# A minibinder against a Pseudomonadota thioesterase

Our target is a thioesterase from Pseudomonadota: MVWDYPQPFARAVKPQESDIDGLNHTNNAVYVRWCEEVAWGHSEALGLSLADYHRLDRAMAIRRGEYDYVLPTLLGESLTLATWLFASDGKLTMDRRFQLIRDSDGATVLRGRWDLVCIELSSGRARRMPPEFCDIYLPAVVSSASLSTE

We start from this minibinder: NKYDFSEPMRIEFISKDGKAKVTVDARRSPDNPDLYKARFRIDYNDGFSLVQIYSNISYEELEEKIDAYQ

Here is the predicted structure of the unmutated complex.
């Protein structure tokens, strides 16, 4: 299994019957849901939950989502979804990456990217990350920048 | 066929609900000439944007995805 970046946070996922569209492939919305779930799982493992977001009146909100659907997936396939905090400006923005690998052959079937901006939940306005976000998220940012390699 | 992607092309339109500008760049897949590569950019009126890239999809899937926004 070849990951794009070191130290992935990963979970097993598997398409269920309700996840399959009329062309017998996993529906695009399912991949988005899995990415959201693994991102919350990663955040919780690092020490920030949705309850913490509400208490702090802050969230890392998606400003831009990008999904590269490389190969379709089928009912019952065993897949591994990884996520990373790839980069941050240290105060307002974060770049989160995703990679979905098919377990049977190691093929990458999806890549995703979120451009995240810290917002104040009560207003929806962009607002600097509180110390709690900085203390928990920034140490988890992977240091290598594979973007320079194309 | 409703669309002809024998040459690379760009399609731009406003979504049927009026809430987004949709840009589709489509061509034959460089990996498999029987399949297509398509990039959808959806720019919502509230400033959120979404990019969806399909590297190897059939004409039928590509047509269905375009039509879902029109």
């Amino acid at each position: 299994m070849v990951w794009d970046y070191p130290q992935p946070f990963a979970r097993a996922v598997k398409p269920q019957e309700s996840d399959i569209d009329g062309l017998n492939h996993t529906n695009n919305a399912v991949y988005v849901r899995w990415c959201e779930e693994v991102a919350w799982g990663h955040s919780e493992a690092l020490g920030l939950s949705l309850a913490d977001y509400h208490r702090l009146d802050r969230a890392m909100a998606i400003r831009r989502g990008e999904y590269d659907y490389v190969l379709p997936t089928l009912l019952g396939e065993s897949l591994t979804l990884a996520t990373w905090l790839f980069a941050s400006d240290g105060k307002l923005t974060m770049d989160r990456r995703f990679q979905l690998i098919r377990d049977s052959d190691g093929a990458t079937v999806l890549r995703g990217r979120w451009d995240l901006v810290c917002i104040e939940l009560s207003s929806g306005r962009a607002r600097r990350m509180p110390p709690e976000f900085c203390d928990i998220y920034l140490p988890a940012v992977v240091s290598s920048a594979s973007l320079s390699t194309e | 066929n409703k669309y002809d992607f024998s040459e690379p092309m760009r399609i731009e339109f406003i979504s049927k609900d009026g809430k987004a500008k949709v840009t589709v760049d489509a061509r034959r897949s460089p990996d498999n000439p029987d399949l297509y590569k398509a990039r959808f950019r959806i720019d919502y009126n509230d400033g959120f944007s979404l990019v969806q890239i399909y590297s190897n999809i059939s004409y039928e899937e590509l047509e269905e995805k375009i039509d879902a926004y029109q």

Every structure here, and every gain, loss or tie, is computed rather than measured.

## The pairing strand and the nearby helix

We begin with binder mutation I53T, which is predicted to be advantageous. Position 53 sits on the binder's fourth strand, which pairs with a target strand. Both isoleucine and threonine make backbone hydrogen bonds to the target's Tyr67 and Tyr69 and rest against its Asp68. Threonine keeps the branched shape that strands favor, and its hydroxyl may better suit that acidic neighbor. The binder's Ser49 also gains a hydrogen bond to target Arg64. This candidate becomes the incumbent, the design we build on and compare against.

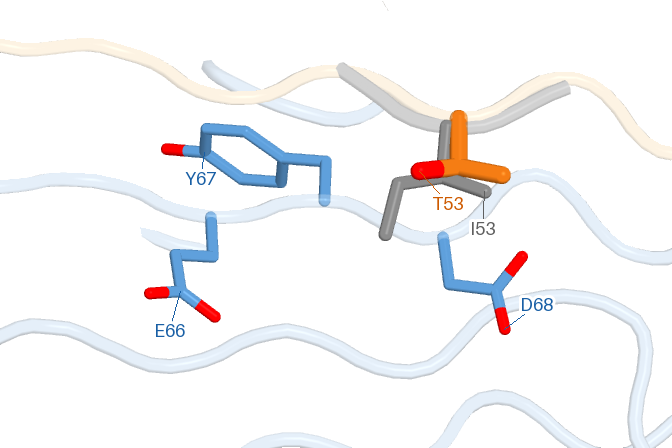
I53T beside target Glu66, Tyr67 and Asp68, with the old side chain gray, the new one orange and target residues blue. Dashes in these pictures mark polar contacts in a single prediction; some don't hold up in repeat predictions, and the text doesn't count them.

Next comes E64K, on the binder's helix, and it is predicted to be tolerated. Glutamate and lysine alike only graze the target's Leu23, so there seems little for a charge reversal to disturb. We keep the incumbent.

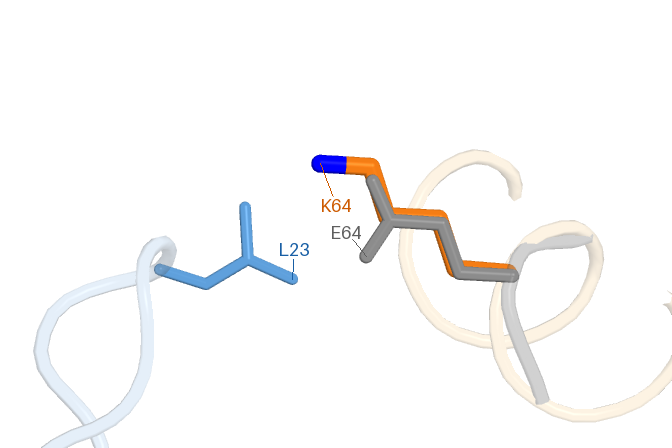
E64K near the target's Leu23.

Back on the strand, S49I is superior by the score. The backbone bonds to target Arg63 and Gly65 remain, while the serine's hydrogen bond to target Arg64 gives way to packing against that residue. Remember that arginine has a long hydrocarbon stem, a plausible partner for isoleucine. Although the binder's Leu50 loses touch with target Gly65, we carry Ile49 forward alongside Thr53.

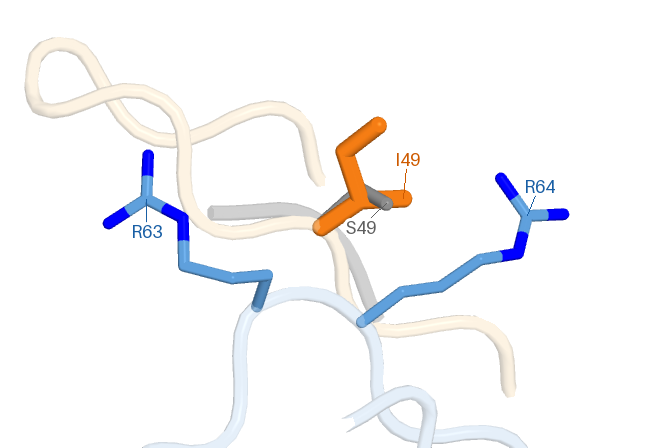
S49I with the target's Arg63 and Arg64.

## Side chains facing the target's strand

Now take R41W/I49D/T53H, which is predicted to be severely damaging. In the incumbent, binder Arg41 lies near the similarly charged target Arg64, while Ile49 and Thr53 help pair the strands. The candidate cannot be placed reliably on the target, so we have no new contacts to read. Losing two strand-favoring residues may matter, but we cannot single out one mutation.

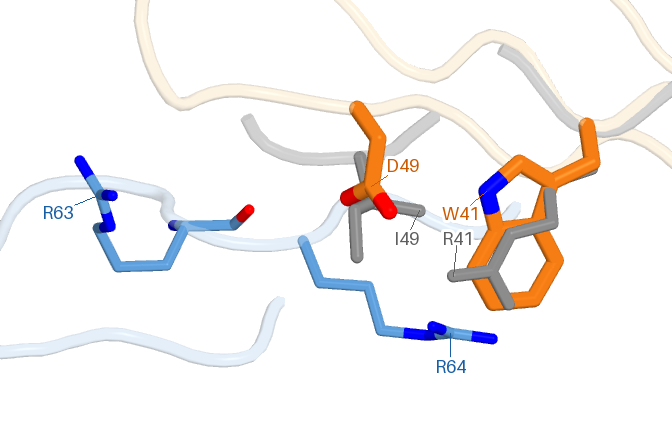
I49D and R41W laid onto the earlier design's pose, with target Arg63 and Arg64.

T53Y/Y54S/S55V is far inferior by the score. Before the change, binder Tyr54 hydrogen-bonds to target Asn28 and lies against both it and Tyr69, while binder Thr53 and Ser55 supply backbone bonds on either side. Afterward, no trustworthy complex emerges. The missing ring at 54 is one suspect, though all three mutations arrive together.

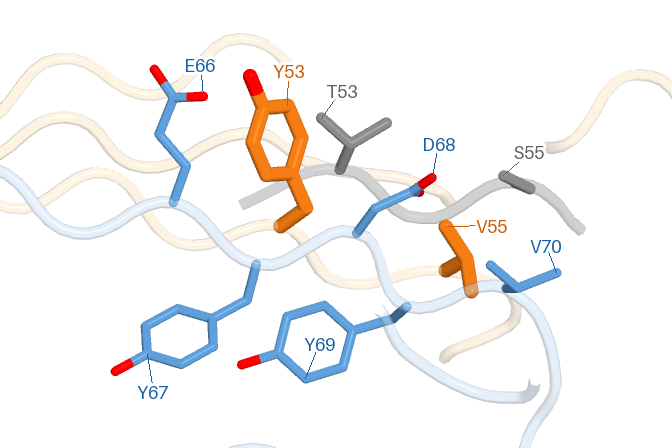
T53Y and S55V along the target's Glu66 through Val70.

What about F48E? It is predicted to be damaging. The binder's Phe48 spreads across target Ile62, Arg63 and Arg64, whereas glutamate only brushes the first two. We might expect an acid to suit those arginines, but no salt bridge appears. The cost may come from putting a charge beside a partly nonpolar patch, and need not come from losing the ring itself.

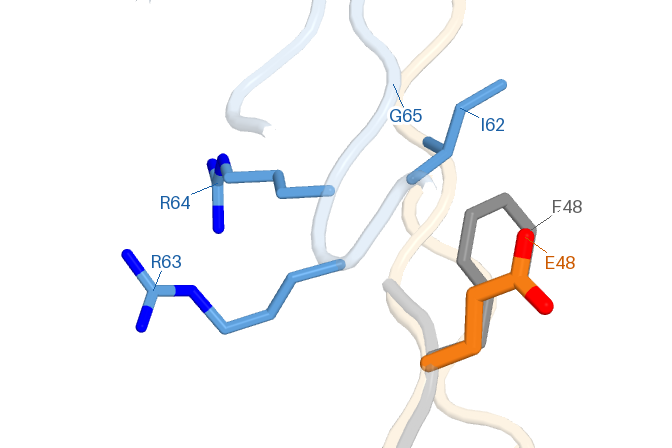
F48E with target Ile62, Arg63, Arg64 and Gly65.

By the score, T53Q is inferior to the incumbent. Glutamine preserves the backbone bonds to target Tyr67 and Tyr69 but gives up the packing against Asp68. Threonine branches at its beta carbon, right beside the backbone, and a longer, more flexible side chain probably supports the strand less well.

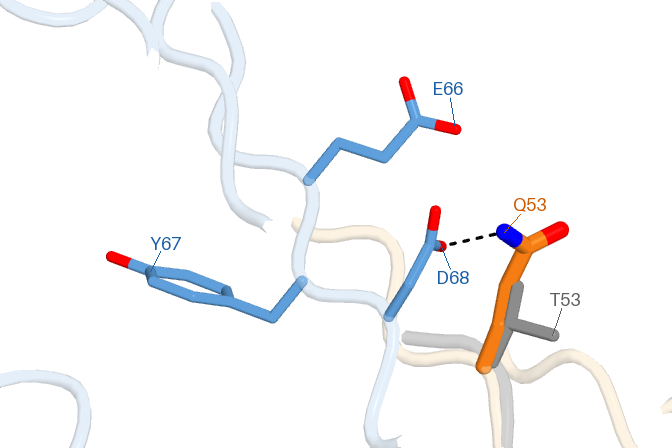
T53Q opposite target Glu66, Tyr67 and Asp68.

The candidate carrying V51R is also inferior by the score. Binder Val51 leans on target Glu66 and bonds to the backbone of Gly65 and Tyr67. Arginine keeps all this and adds a salt bridge to Glu66, but it also brings positive charge against target Arg64. Elsewhere, binder Arg39 is no longer close to Arg64, and binder Leu50 regains target Gly65. Apparently these gains do not cover the new repulsion or the loss of valine's shape.

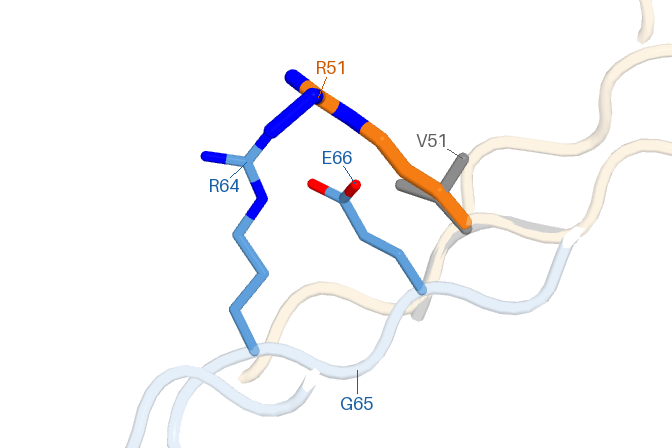
V51R with target Arg64, Gly65 and Glu66.

With I49Y, the change is predicted to be very damaging. Isoleucine fits against target Arg64 and bonds through its backbone to Arg63 and Gly65; with tyrosine, the binder's placement becomes uncertain. Perhaps the large ring fits poorly where both serine and isoleucine are accommodated.

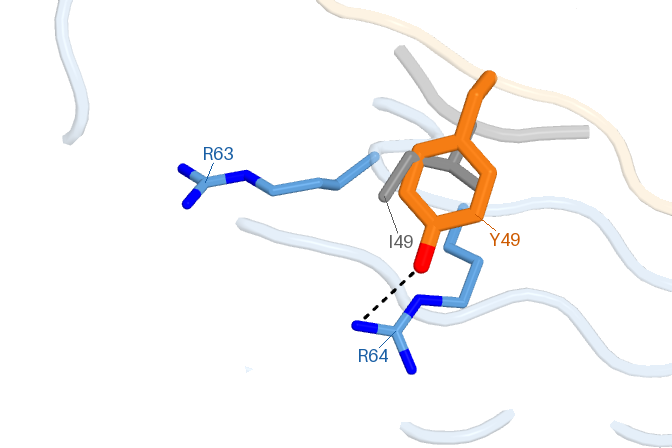
I49Y beside the target's Arg63 and Arg64.

We return to position 51 with V51Q, which is predicted to be damaging. Glutamine retains valine's contacts and adds a hydrogen bond to target Arg64, and binder Arg39 is again clear of that arginine. The contacts alone do not explain the result. Since both a charged and a neutral replacement fall behind, I would infer that valine's compact, branched shape is what counts.

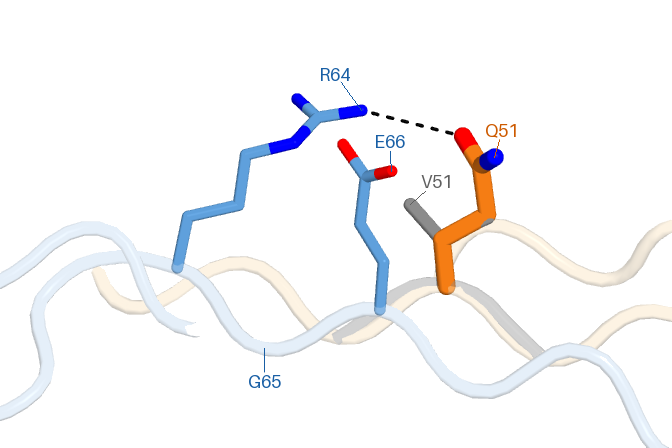
V51Q facing target Arg64, Gly65 and Glu66.

## Around the target's Asp68 and Tyr69

Consider R41E/S55Q/E64K, which is superior by the score. On the binder's third strand, Glu41 makes no lasting target contact, but it removes a positive charge from beside target Arg64. In the binder's loop, Gln55 keeps serine's backbone bond to target Tyr69 and its contact with Val70, and also reaches Asp68 to pack and hydrogen-bond. Binder position 64 loses its faint touch on target Leu23.

E64K alone is neutral in an earlier background, so the other two are likelier contributors, though we cannot divide the credit. All three pass into the new incumbent.

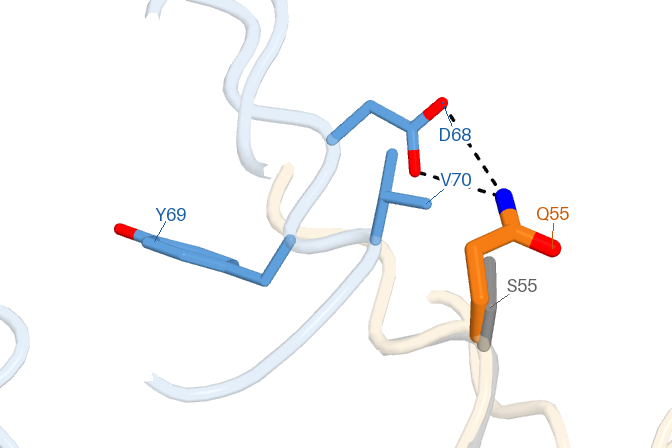
S55Q with target Asp68, Tyr69 and Val70.

Against this incumbent, Y54T is predicted to be damaging. Tyrosine packs against target Asn28 and Tyr69 and hydrogen-bonds to the former, while threonine manages only a glancing contact with Tyr69. It still has a hydroxyl, but seems too short to cover this surface.

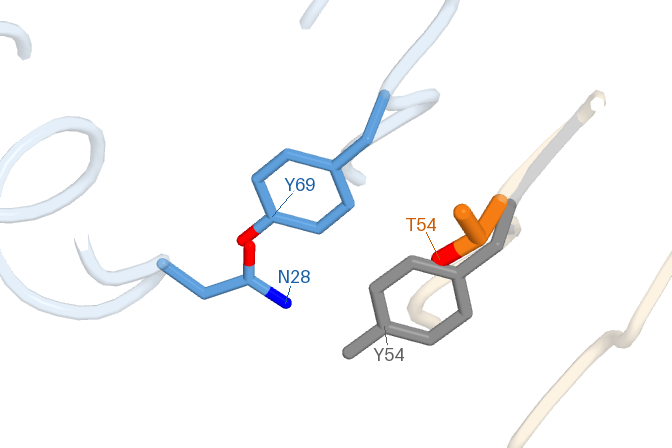
Y54T near the target's Asn28 and Tyr69.

T53E comes out far inferior by the score. The incumbent's Thr53 now contacts the target only through its backbone bonds to Tyr67 and Tyr69, yet glutamate leaves us without a dependable bound structure. It removes the beta branch and would put an acid near target Asp68, and both could contribute.

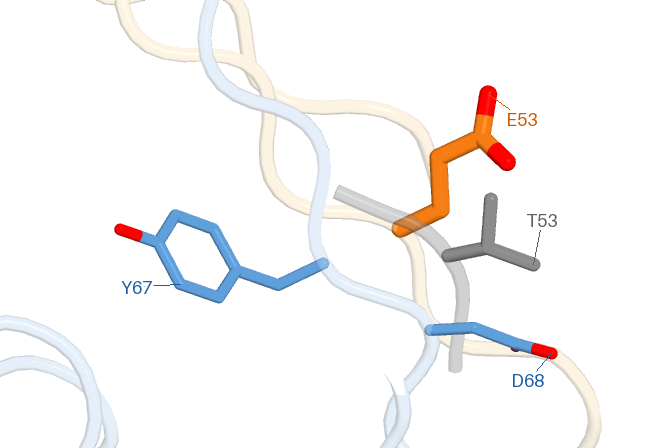
T53E beside target Tyr67 and Asp68.

Y54W is predicted to be tolerated. Tryptophan loses the hydrogen bond to target Asn28 but still covers Asn28 and Tyr69. Put that beside threonine at the same position, and broad aromatic contact looks more important than the hydrogen bond. With no clear gain, Tyr54 stays.

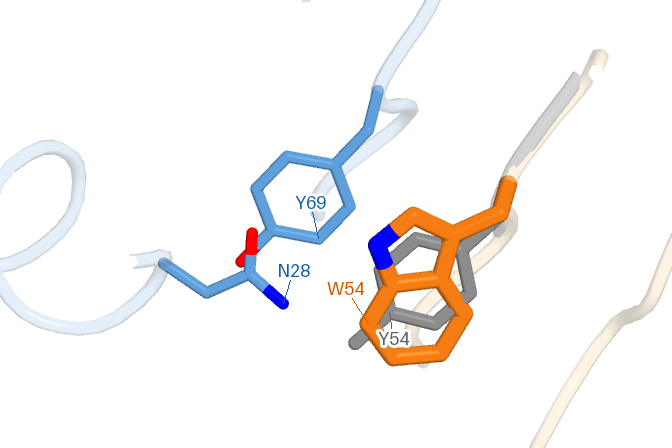
Y54W with the target's Asn28 and Tyr69.

Proline at 53, the mutation T53P, is predicted to be severely damaging. Threonine's backbone bonds to target Tyr67 and Tyr69, and the candidate has no credible docked arrangement to compare. Chemistry offers a likely reason: proline lacks the amide hydrogen needed for strand pairing, and its ring constrains the backbone.

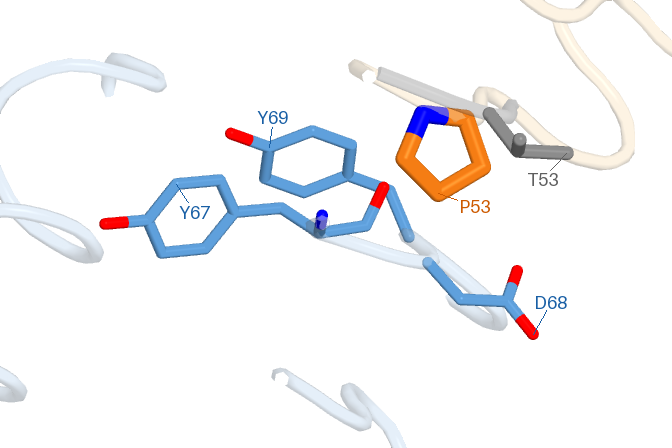
T53P laid onto the earlier design's pose, with target Tyr67, Asp68 and Tyr69.

## The binder's helix

On the helix, K65R is level with the incumbent by the score. Lysine and arginine each just skim target Asn28, so we are trading one long positive side chain for another at the margin of the interface. The mutation is not carried forward.

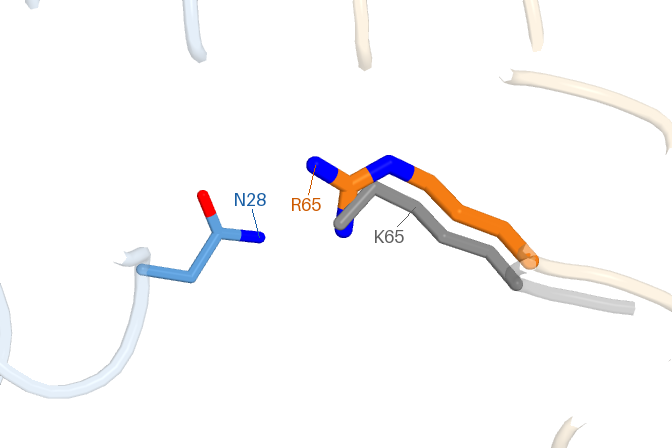
K65R near target Asn28.

E61M, too, is predicted to be tolerated. Binder Glu61 rests against target Leu23, with its charge near the target's acidic Asp21. Methionine keeps the packing and removes that like-charge pairing. You might expect a benefit, and the contacts do not tell us why none appears. The incumbent stands.

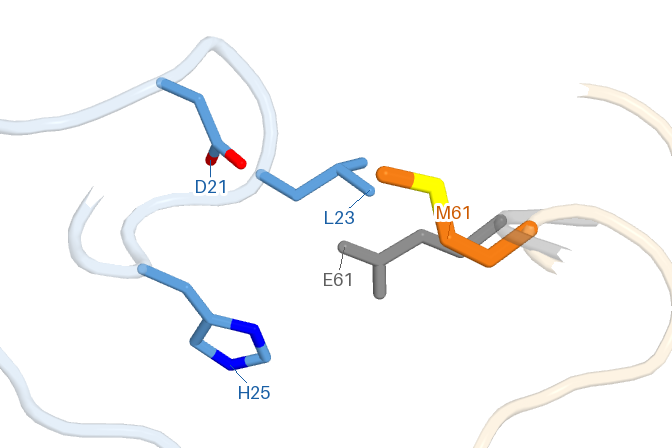
E61M with target Asp21, Leu23 and His25.

## The start of the pairing strand

F48T roughly ties with the incumbent by the score. Phenylalanine's packing across target Ile62, Arg63 and Arg64 dwindles to light contact with the first two, just as it does with glutamate. That suggests glutamate's charge or weaker strand preference is its real handicap, although the two candidates come from different incumbents. We retain Phe48.

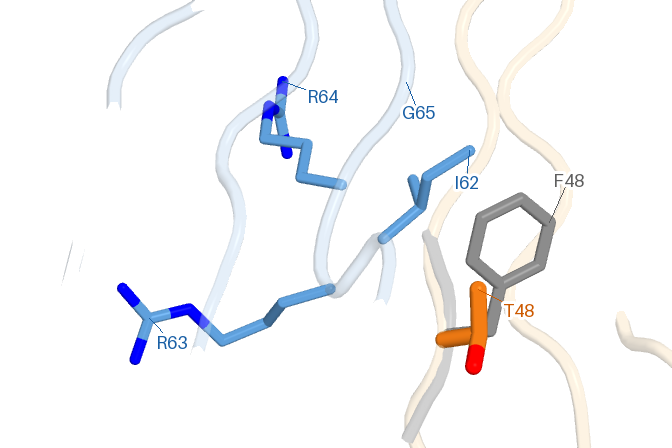
F48T beside target Ile62, Arg63, Arg64 and Gly65.

L50K is far inferior by the score. Binder Leu50 sits against the ring of target Tyr67, and with lysine no convincing complex is modelled. Presumably this site needs a nonpolar side chain, and tucking a charge into it is costly.

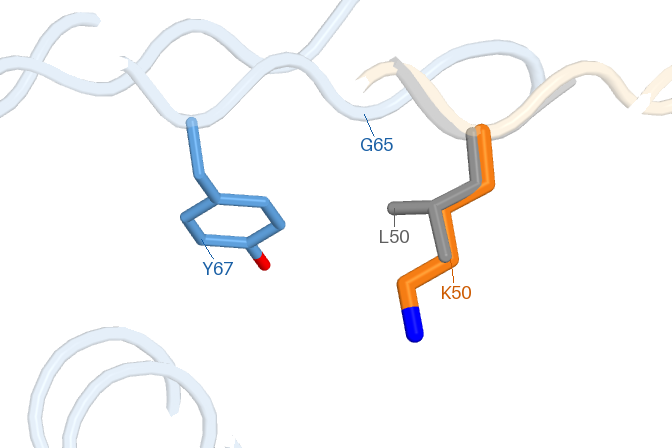
L50K laid onto the earlier design's pose, with target Gly65 and Tyr67.

## The interface as a whole

The best design of the series carries R41E/S49I/I53T/S55Q/E64K. It is far superior to the start by the score, and its interface is predicted with confidence.

Here is its sequence: NKYDFSEPMRIEFISKDGKAKVTVDARRSPDNPDLYKARFEIDYNDGFILVQTYQNISYEELEKKIDAYQ

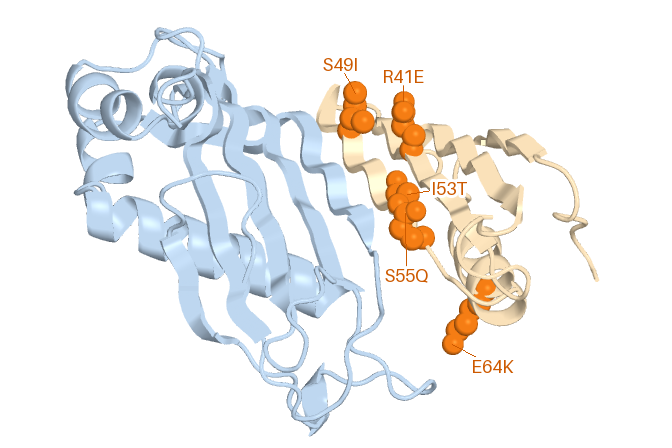
The final complex, with the target pale blue, the binder pale orange and side chains that differ from the start as orange spheres.

So what does this target want? The predictions favor a binder strand whose positions 49, 51, 53 and the adjoining 55 make backbone hydrogen bonds to target Arg63, Gly65, Tyr67 and Tyr69. They favor beta-branched side chains along it: isoleucine at 49, valine at 51 and threonine at 53. In between, they favor a nonpolar residue at 50 against target Tyr67, and a large aromatic at 54 over target Asn28 and Tyr69. Binder Gln52 also hydrogen-bonds to Tyr69, though we have no variant there. Glutamine at 55 and glutamate at 41 are favored as part of a combination, while position 48 accepts threonine and the helix accepts each swap tried at 61, 64 and 65.

On the binder, the predictions argue against glutamate at 48, tyrosine at 49, lysine at 50, long polar side chains at 51 or 53, proline at 53 and a small residue at 54. Along this strand, an extra hydrogen bond or salt bridge is not necessarily expected to repay the loss of a well-suited shape.